Client: My target is an archaeal protein containing an aspartate/glutamate/uridylate kinase domain, and my binder is a nanobody.

The target sequence, possibly one domain of the protein, is MKVIKIGGSLIDRAEEILKILKNEKVLIIPGGGVFADAVRDVYKNYNVGEREAHFMAIMAMNIFGIYLEGKGEISAREEPEGELPAILLPYRFIKDRDELPPTWDVTGDSITCYIGAELNAEEIILLKSVDGVFGDGGLINNIAASDLEITEQSVVDSFLPEVINKYKIRCRILNGREMKDLNYIFKGDKGTCINPDI

The starting nanobody is EVQLVESGGGLVQPGGSLRLSCTASGMDITYRSMGWYRQAPGNQRELAATIGYDGNTKYADSVKGRFTISRDKNTVYLQMNSLKPEDTAVYYCHLLVSTPYRRAVSYWGQGTQVTVSS

Predicted complex (target, then binder):
């Protein structure tokens, strides 16, 4: 099975992405998007604890997941087991686990890769609105997790390198705005692959 | 608002030991990754040790087996044993956190000097 995150910034591309995936053995993880932005505003303005805000942001991923269910032919569910393709609403899966810190360091990317690791996914793909990670020589095709420079402008959340190294997994960042067919996703020649250090 | 204050640096002979401390204020570091970096004169700042949110530690090859990073409450320690002249540097405590509006904000202490010299 493959695990694919649809980043929240791809809300305007949801129908097309879901149409491409509708016959594939994939588990889809929704991003937070504008719904997680509302959580950020509530956290800032109403003295919410960081732990509570973290779980509210995961519920925002559930909200986007229900939006995705309404835009295509792929059903959402709260449990990972069942027929594929499916959209996983991650809150219930995550809420009783303690392997991830409940902080702003952990967002959709780390959650997706954690879920992929727990389910022994063959491949983990993060669909974003950027081509991947860029270095001095342009787009980086392969990078070790410890070599990934985590800055304010990073394309992934700050905890992702720890997930990759702890679970000895890899993930690929792909531009979901350039996604036109299954070859773009599964040929493996686009975007940035982030690998464990050893 | 967030402050990291290092202490425990000083002058020590080769083979000696020092214990560095870094106390965080303005943020609870219970679920945070913390690190010690060092910068020798004329060099770039380099990682020496990190401790993850779950207590897992990582070390640079140059200090592995000689340095031990640990955490107790809001203080992070670096126990430095079998010190060598090449360990001479300013040691910085580092905290990397994301906020709702800013990813990967770095906080640094002002540094504490470690000098290994006979």
């Amino acid at each position: 099975m493959k695990v694919i995150k649809i980043g929240g910034s791809l809300i305007d591309r949801a129908e097309e992405i879901l149409k491409i995936l509708k016959n594939e053995k994939v588990l889809i993880i929704p991003g937070g998007g504008v719904f997680a932005d509302a959580v950020r505003d509530v956290y800032k303005n109403y003295n919410v604890g960081e732990r509570e805000a973290h779980f509210m942001a995961i519920m925002a991923m559930n909200i986007f997941g229900i939006y995705l269910e309404g835009k295509g032919e792929i059903s959402a569910r709260e449990e990972p087991e069942g027929e594929l393709p499916a959209i996983l609403l991650p809150y219930r899966f995550i809420k009783d686990r303690d392997e991830l810190p409940p902080t702003w360091d952990v967002t959709g990317d780390s959650i997706t890769c954690y879920i992929g690791a727990e389910l022994n996914a063959e491949e983990i793909i993060l669909l974003k609105s950027v081509d991947g990670v860029f270095g001095d020589g342009g787009l980086i095709n392969n990078i070790a997790a410890s070599d990934l420079e985590i800055t304010e402008q990073s394309v992934v959340d700050s905890f992702l390198p720890e997930v990759i190294n702890k679970y000895k997994i890899r993930c690929r960042i792909l531009n979901g705005r350039e996604m036109k067919d299954l070859n773009y996703i599964f040929k493996g020649d686009k975007g940035t692959c982030i690998n464990p250090d050893i | 608002e967030v402050q990291l204050v290092e202490s425990g640096g000083g002058l020590v002979q080769p083979g000696g030991s020092l214990r560095l401390s870094c106390t965080a204020s303005g943020m609870d570091i219970t679920y945070r990754s913390m690190g010690w970096y060092r910068q020798a004169p004329g060099n770039q700042r380099e990682l020496a040790a990190t401790i993850g949110y779950d207590g897992n530690t990582k070390y640079a090859d140059s200090v592995k087996g000689r340095f031990t990073i640990s955490r107790d409450k809001n203080t992070v320690y670096l126990q430095m044993n079998s010190l060598k002249p090449e360990d001479t540097a300013v040691y910085y405590c580092h905290l990397l956190v994301s906020t709702p509006y800013r990813r990967a904000v770095s906080y640094w202490g002002q540094g504490t000097q470690v000098t290994v010299s006979s």

What is the site like?

Consultant: It combines helices and loops, with acidic residues such as D105, E152 and E162 among aromatic ones such as W104 and F159. Numbering runs sequentially along each chain, without an antibody scheme. Every structure and change in binding here is predicted rather than measured. Each variant is compared with the reference, the best design so far. That is initially the starting nanobody, which has no reliable placement on the target.

Client: What does R103→G do in the binder's CDR3?

Consultant: It underperforms in silico. Glycine removes a positive charge and loosens the backbone, but neither version docks convincingly, so contacts cannot explain the result.

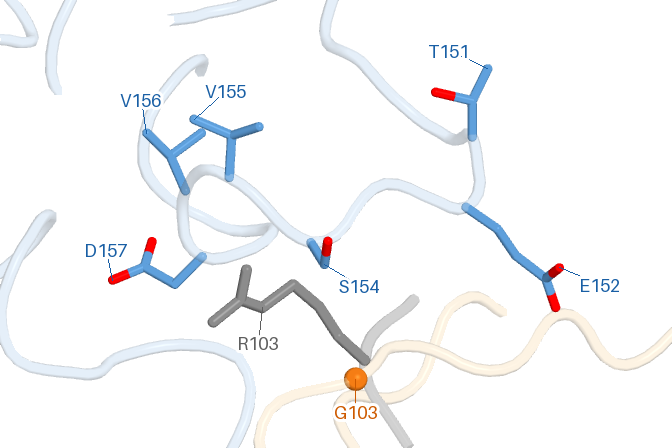
R103→G near target E152, S154 and D157, with the old side chain gray, the new residue orange and target residues blue. Each close-up shows one of several predicted models, with close polar atoms joined by dashes; the text counts only contacts that most of the models share.

Client: And Y31→F in CDR1?

Consultant: It is predicted to be harmless, with no real gain. The ring stays, the hydroxyl goes, and the placement remains uncertain.

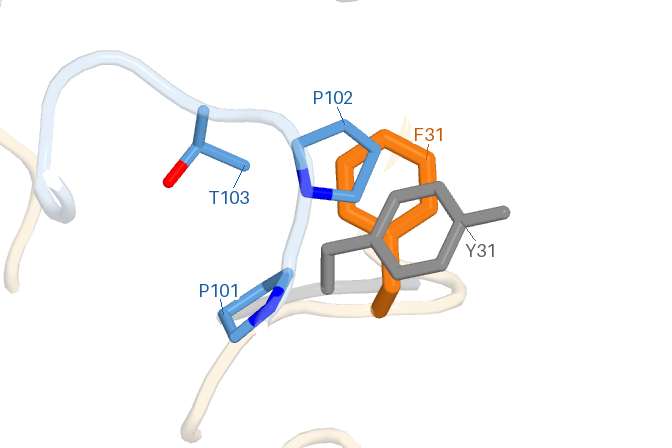
Y31→F beside target P101, P102 and T103.

Client: How about Y101→D in CDR3?

Consultant: The modelled interaction is essentially unchanged. Trading a ring for a short acid leaves the pose unresolved, and the tyrosine stays.

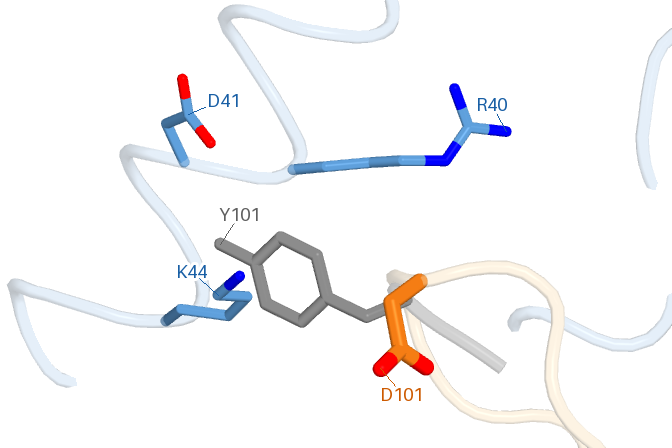
Y101→D with target R40, D41 and K44.

Client: What about S98→K, in the same loop?

Consultant: That substitution is predicted to be harmful. A long, charged side chain may fit less easily than serine, though there are no trustworthy contacts to confirm it.

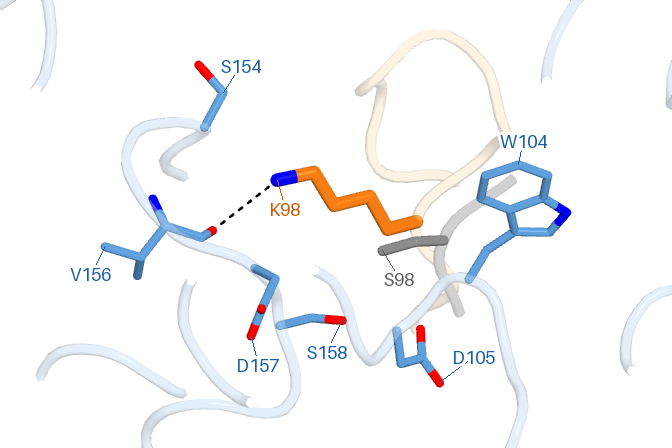
S98→K near target W104, D105 and S158.

Client: And S98→N?

Consultant: It also underperforms in silico, again without a dependable pose. Asparagine is neutral yet larger than serine, so size could be what both substitutions have against them.

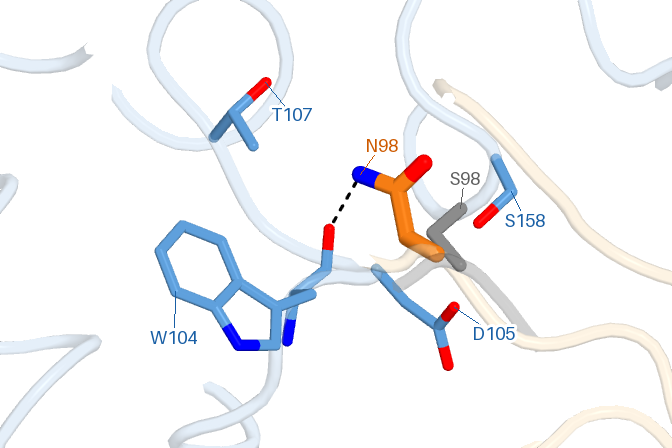
S98→N with target W104, D105, T107 and S158.

Client: What happens with P100→S in CDR3?

Consultant: The modelled interaction gets weaker. Losing proline may make the loop floppier, but neither version is placed well enough to tell. The starting nanobody is still the reference.

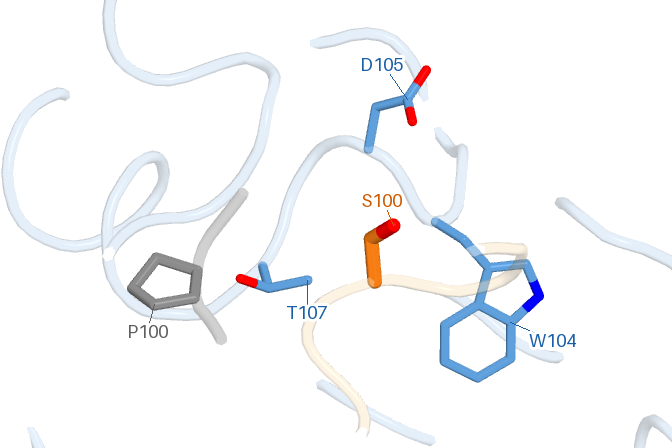
P100→S near target W104, D105 and T107, with the old binder laid onto the new pose.

Client: How does R103→K fare?

Consultant: It outperforms the start in silico and becomes the reference. The binder now has a credible pose, in which its K103 rests against target S154 and hydrogen-bonds to the backbone of target V155, despite the like charge of target K128 nearby. Since glycine does worse than arginine, I infer that a long or positive side chain is useful here, and that lysine's slimmer tip fits better.

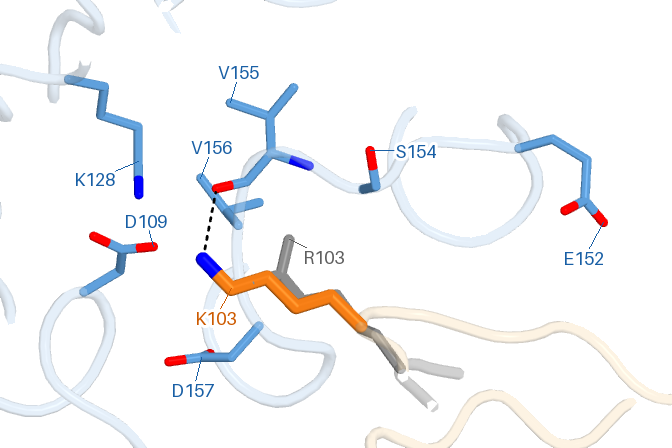
R103→K near target K128, E152, S154 and V155.

Client: On that background, what about S98→R?

Consultant: It is predicted to be damaging. Binder S98 hydrogen-bonds through its backbone to target D105 and S158, and through its hydroxyl to S158. With arginine, the pose becomes unreliable again. All three larger replacements do worse, suggesting a snug polar spot.

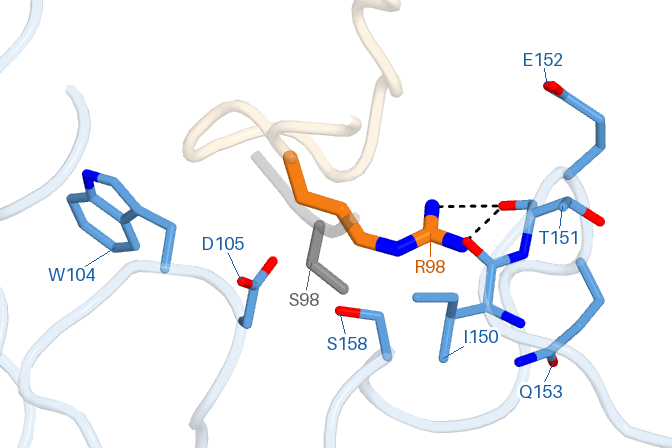
S98→R with target W104, D105, E152 and S158.

Client: And its neighbour, V97→A?

Consultant: The modelled interaction gets stronger, and alanine is carried forward. Valine only grazes target D105 and S158, and alanine only D105. However, the pose shifts: binder S98 gains packing and a hydrogen bond with target D105, and binder R102 forms a salt bridge with target E152, while binder K58 loses one with target D197. The smaller side chain may let CDR3 seat better.

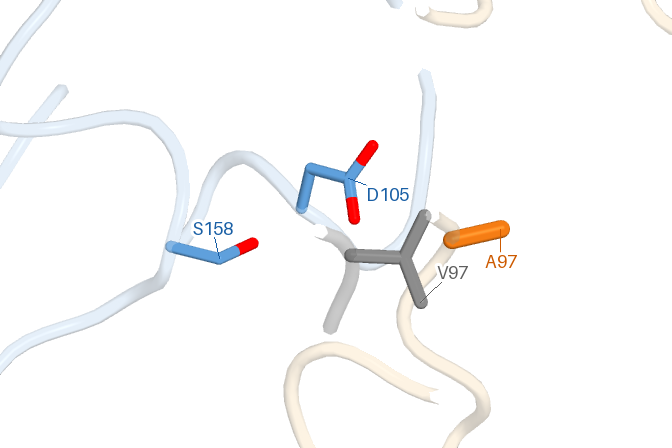
V97→A beside target D105 and S158.

Client: What about R32→Y + Y53→W + Y101→F, one in each CDR?

Consultant: The combination underperforms in silico. At binder position 32, salt bridges to target E50 and D105 give way to a hydrogen bond with E50 and packing against D105. Binder W53 lies against target P101, F159 and E162, just as tyrosine does. Binder F101 touches target R40 and K44 but loses the hydrogen bonds to D41. Although binder Y31 gains contact with target T103, the lost polar pairings plausibly matter more. No single substitution can be blamed.

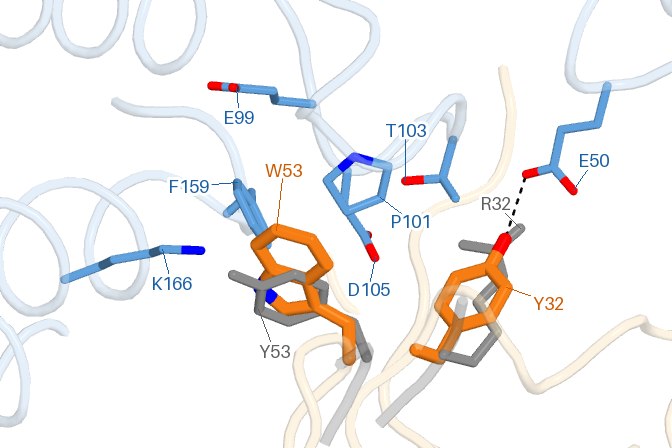
Y53→W and R32→Y with target E50, P101, T103, D105 and F159.

Client: What does N56→D do in CDR2?

Consultant: It is predicted to be tolerated, without improving on the reference. Neither residue makes lasting contact with the target, which probably explains the indifference.

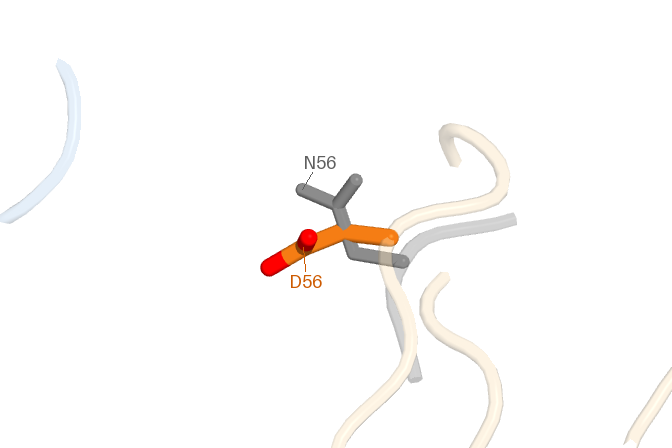
N56→D, with no target residue close enough to draw.

Client: And A97→H in CDR3?

Consultant: This one is predicted to be harmful. Histidine turns a glancing contact with target D105 into a hydrogen bond, but the binder moves. Its S33 and Y53 gain hydrogen bonds to target E162, and its Y37 meets target I150. Meanwhile, binder S98 loses its packing against target W104 and D105, and a hydrogen bond to D105. As alanine beats both valine and histidine, bulk here seems to unseat S98.

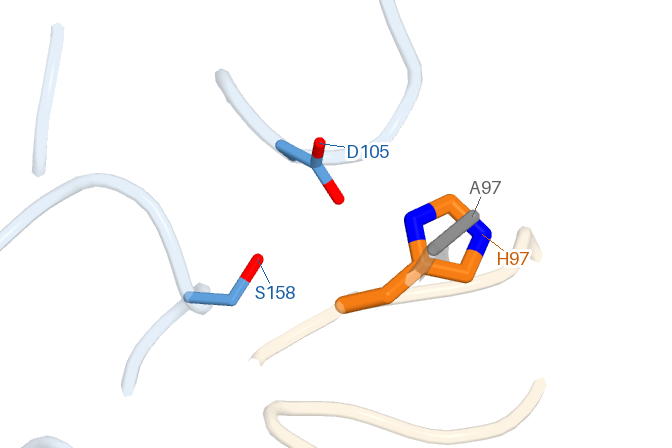
A97→H beside target D105 and S158.

Client: How about L96→I, also in CDR3?

Consultant: Predicted binding stays about level, so leucine remains. It only brushes target D105, and isoleucine has no persistent contact, so little appears to be at stake.

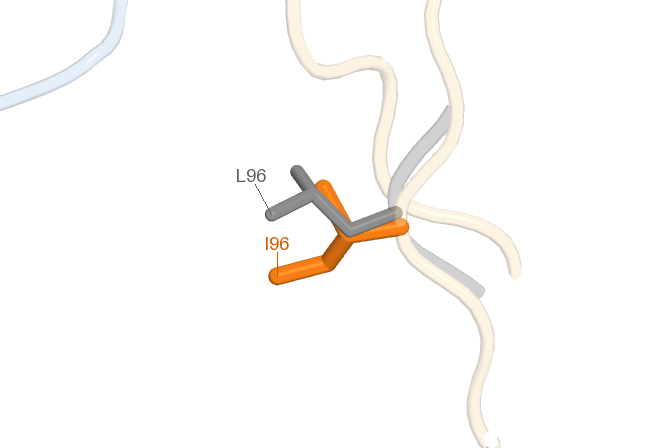
L96→I, with no target residue within drawing range.

Client: What about R102→G, further along that loop?

Consultant: The modelled interaction gets far weaker. The salt bridge to target E152 disappears, and the binder no longer has a reliable placement. That suggests an anchoring charge pair, although glycine's flexibility could contribute to the loss.

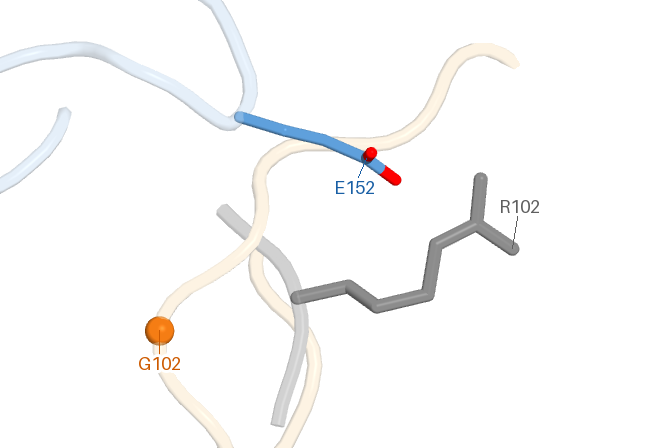
R102→G and target E152, with the variant laid onto the earlier design's pose.

Client: And D54→F in CDR2?

Consultant: It is predicted to be advantageous and joins the reference. Aspartate has no stable partner, whereas phenylalanine packs against target F159, E162 and K166, and its backbone hydrogen-bonds to E162. A ring likely suits this aromatic neighbour and the carbon stems of the charged residues. Elsewhere, binder Y31 meets target T103, binder K103 meets target E152, and the backbone of binder Y53 bonds to target E162.

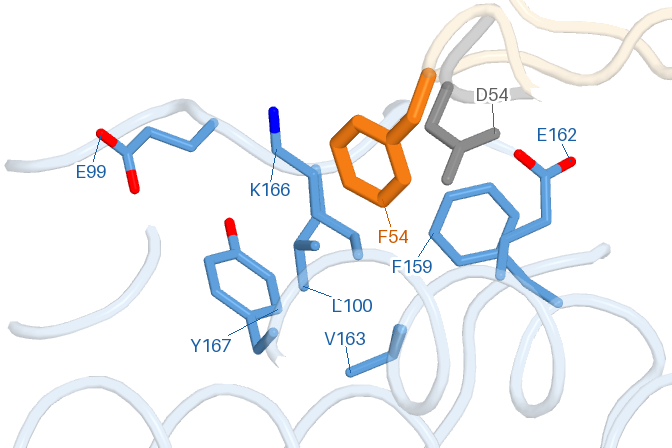
D54→F near target F159, E162 and K166, with the old binder laid onto the new pose.

Client: What happens with S33→R + N56→D + P100→V, across the three CDRs?

Consultant: Together they outperform the reference in silico and are kept. Binder S33 has no steady contact, but R33 packs against target E162 and forms a salt bridge with it. Binder D56 puts a like charge near that same glutamate. Binder V100 preserves proline's packing against target R40, Y43 and W104, and its backbone hydrogen bond to R40. Binder F54 loses its backbone bond to target E162, and binder Y101 its bond to the backbone of target D41. The new salt bridge is a plausible source of the gain, but no variant isolates it.

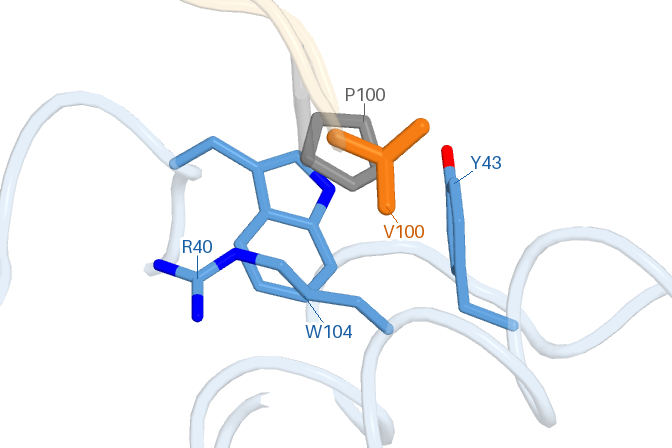
P100→V with target R40, Y43 and W104.

Client: Which design comes out best overall?

Consultant: The one carrying S33→R + D54→F + N56→D + V97→A + P100→V + R103→K. It far outperforms the start in silico and has a confidently predicted interface.

Its sequence is EVQLVESGGGLVQPGGSLRLSCTASGMDITYRRMGWYRQAPGNQRELAATIGYFGDTKYADSVKGRFTISRDKNTVYLQMNSLKPEDTAVYYCHLLASTVYRKAVSYWGQGTQVTVSS

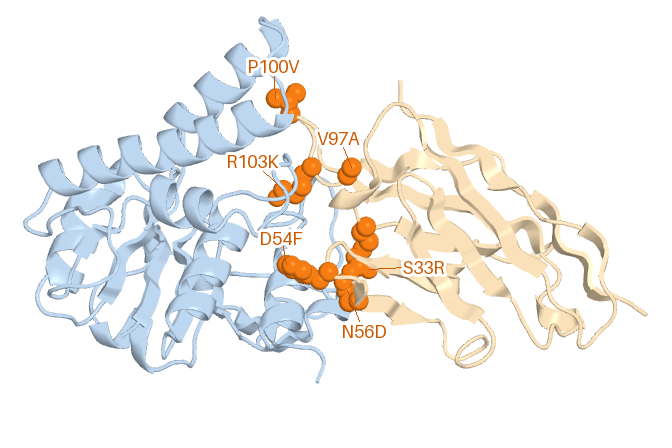
The whole final complex, with the target pale blue, the binder pale orange and side chains that differ from the start as orange spheres.

Client: So what does this target want from a binder?

Consultant: The predictions favor positive side chains facing its acids: binder R32 at target E50 and D105, binder R102 at target E152 and, less certainly, binder R33 at target E162. They also favor aromatic packing, with binder Y31 against target P101 to T103, and binder Y53 and F54 around target F159.

In CDR3, they favor a small residue at 97, serine at 98 against target D105 and S158, and lysine at 103 to bond with the target backbone near S154. Valine or proline at binder position 100 covers target Y43 and W104, while binder Y101 reaches target D41.

They argue against bulk at binder positions 97 and 98, serine at 100, glycine at 102 or 103, and the combined aromatic swaps that give up the salt bridges of binder R32 and the hydroxyl of binder Y101.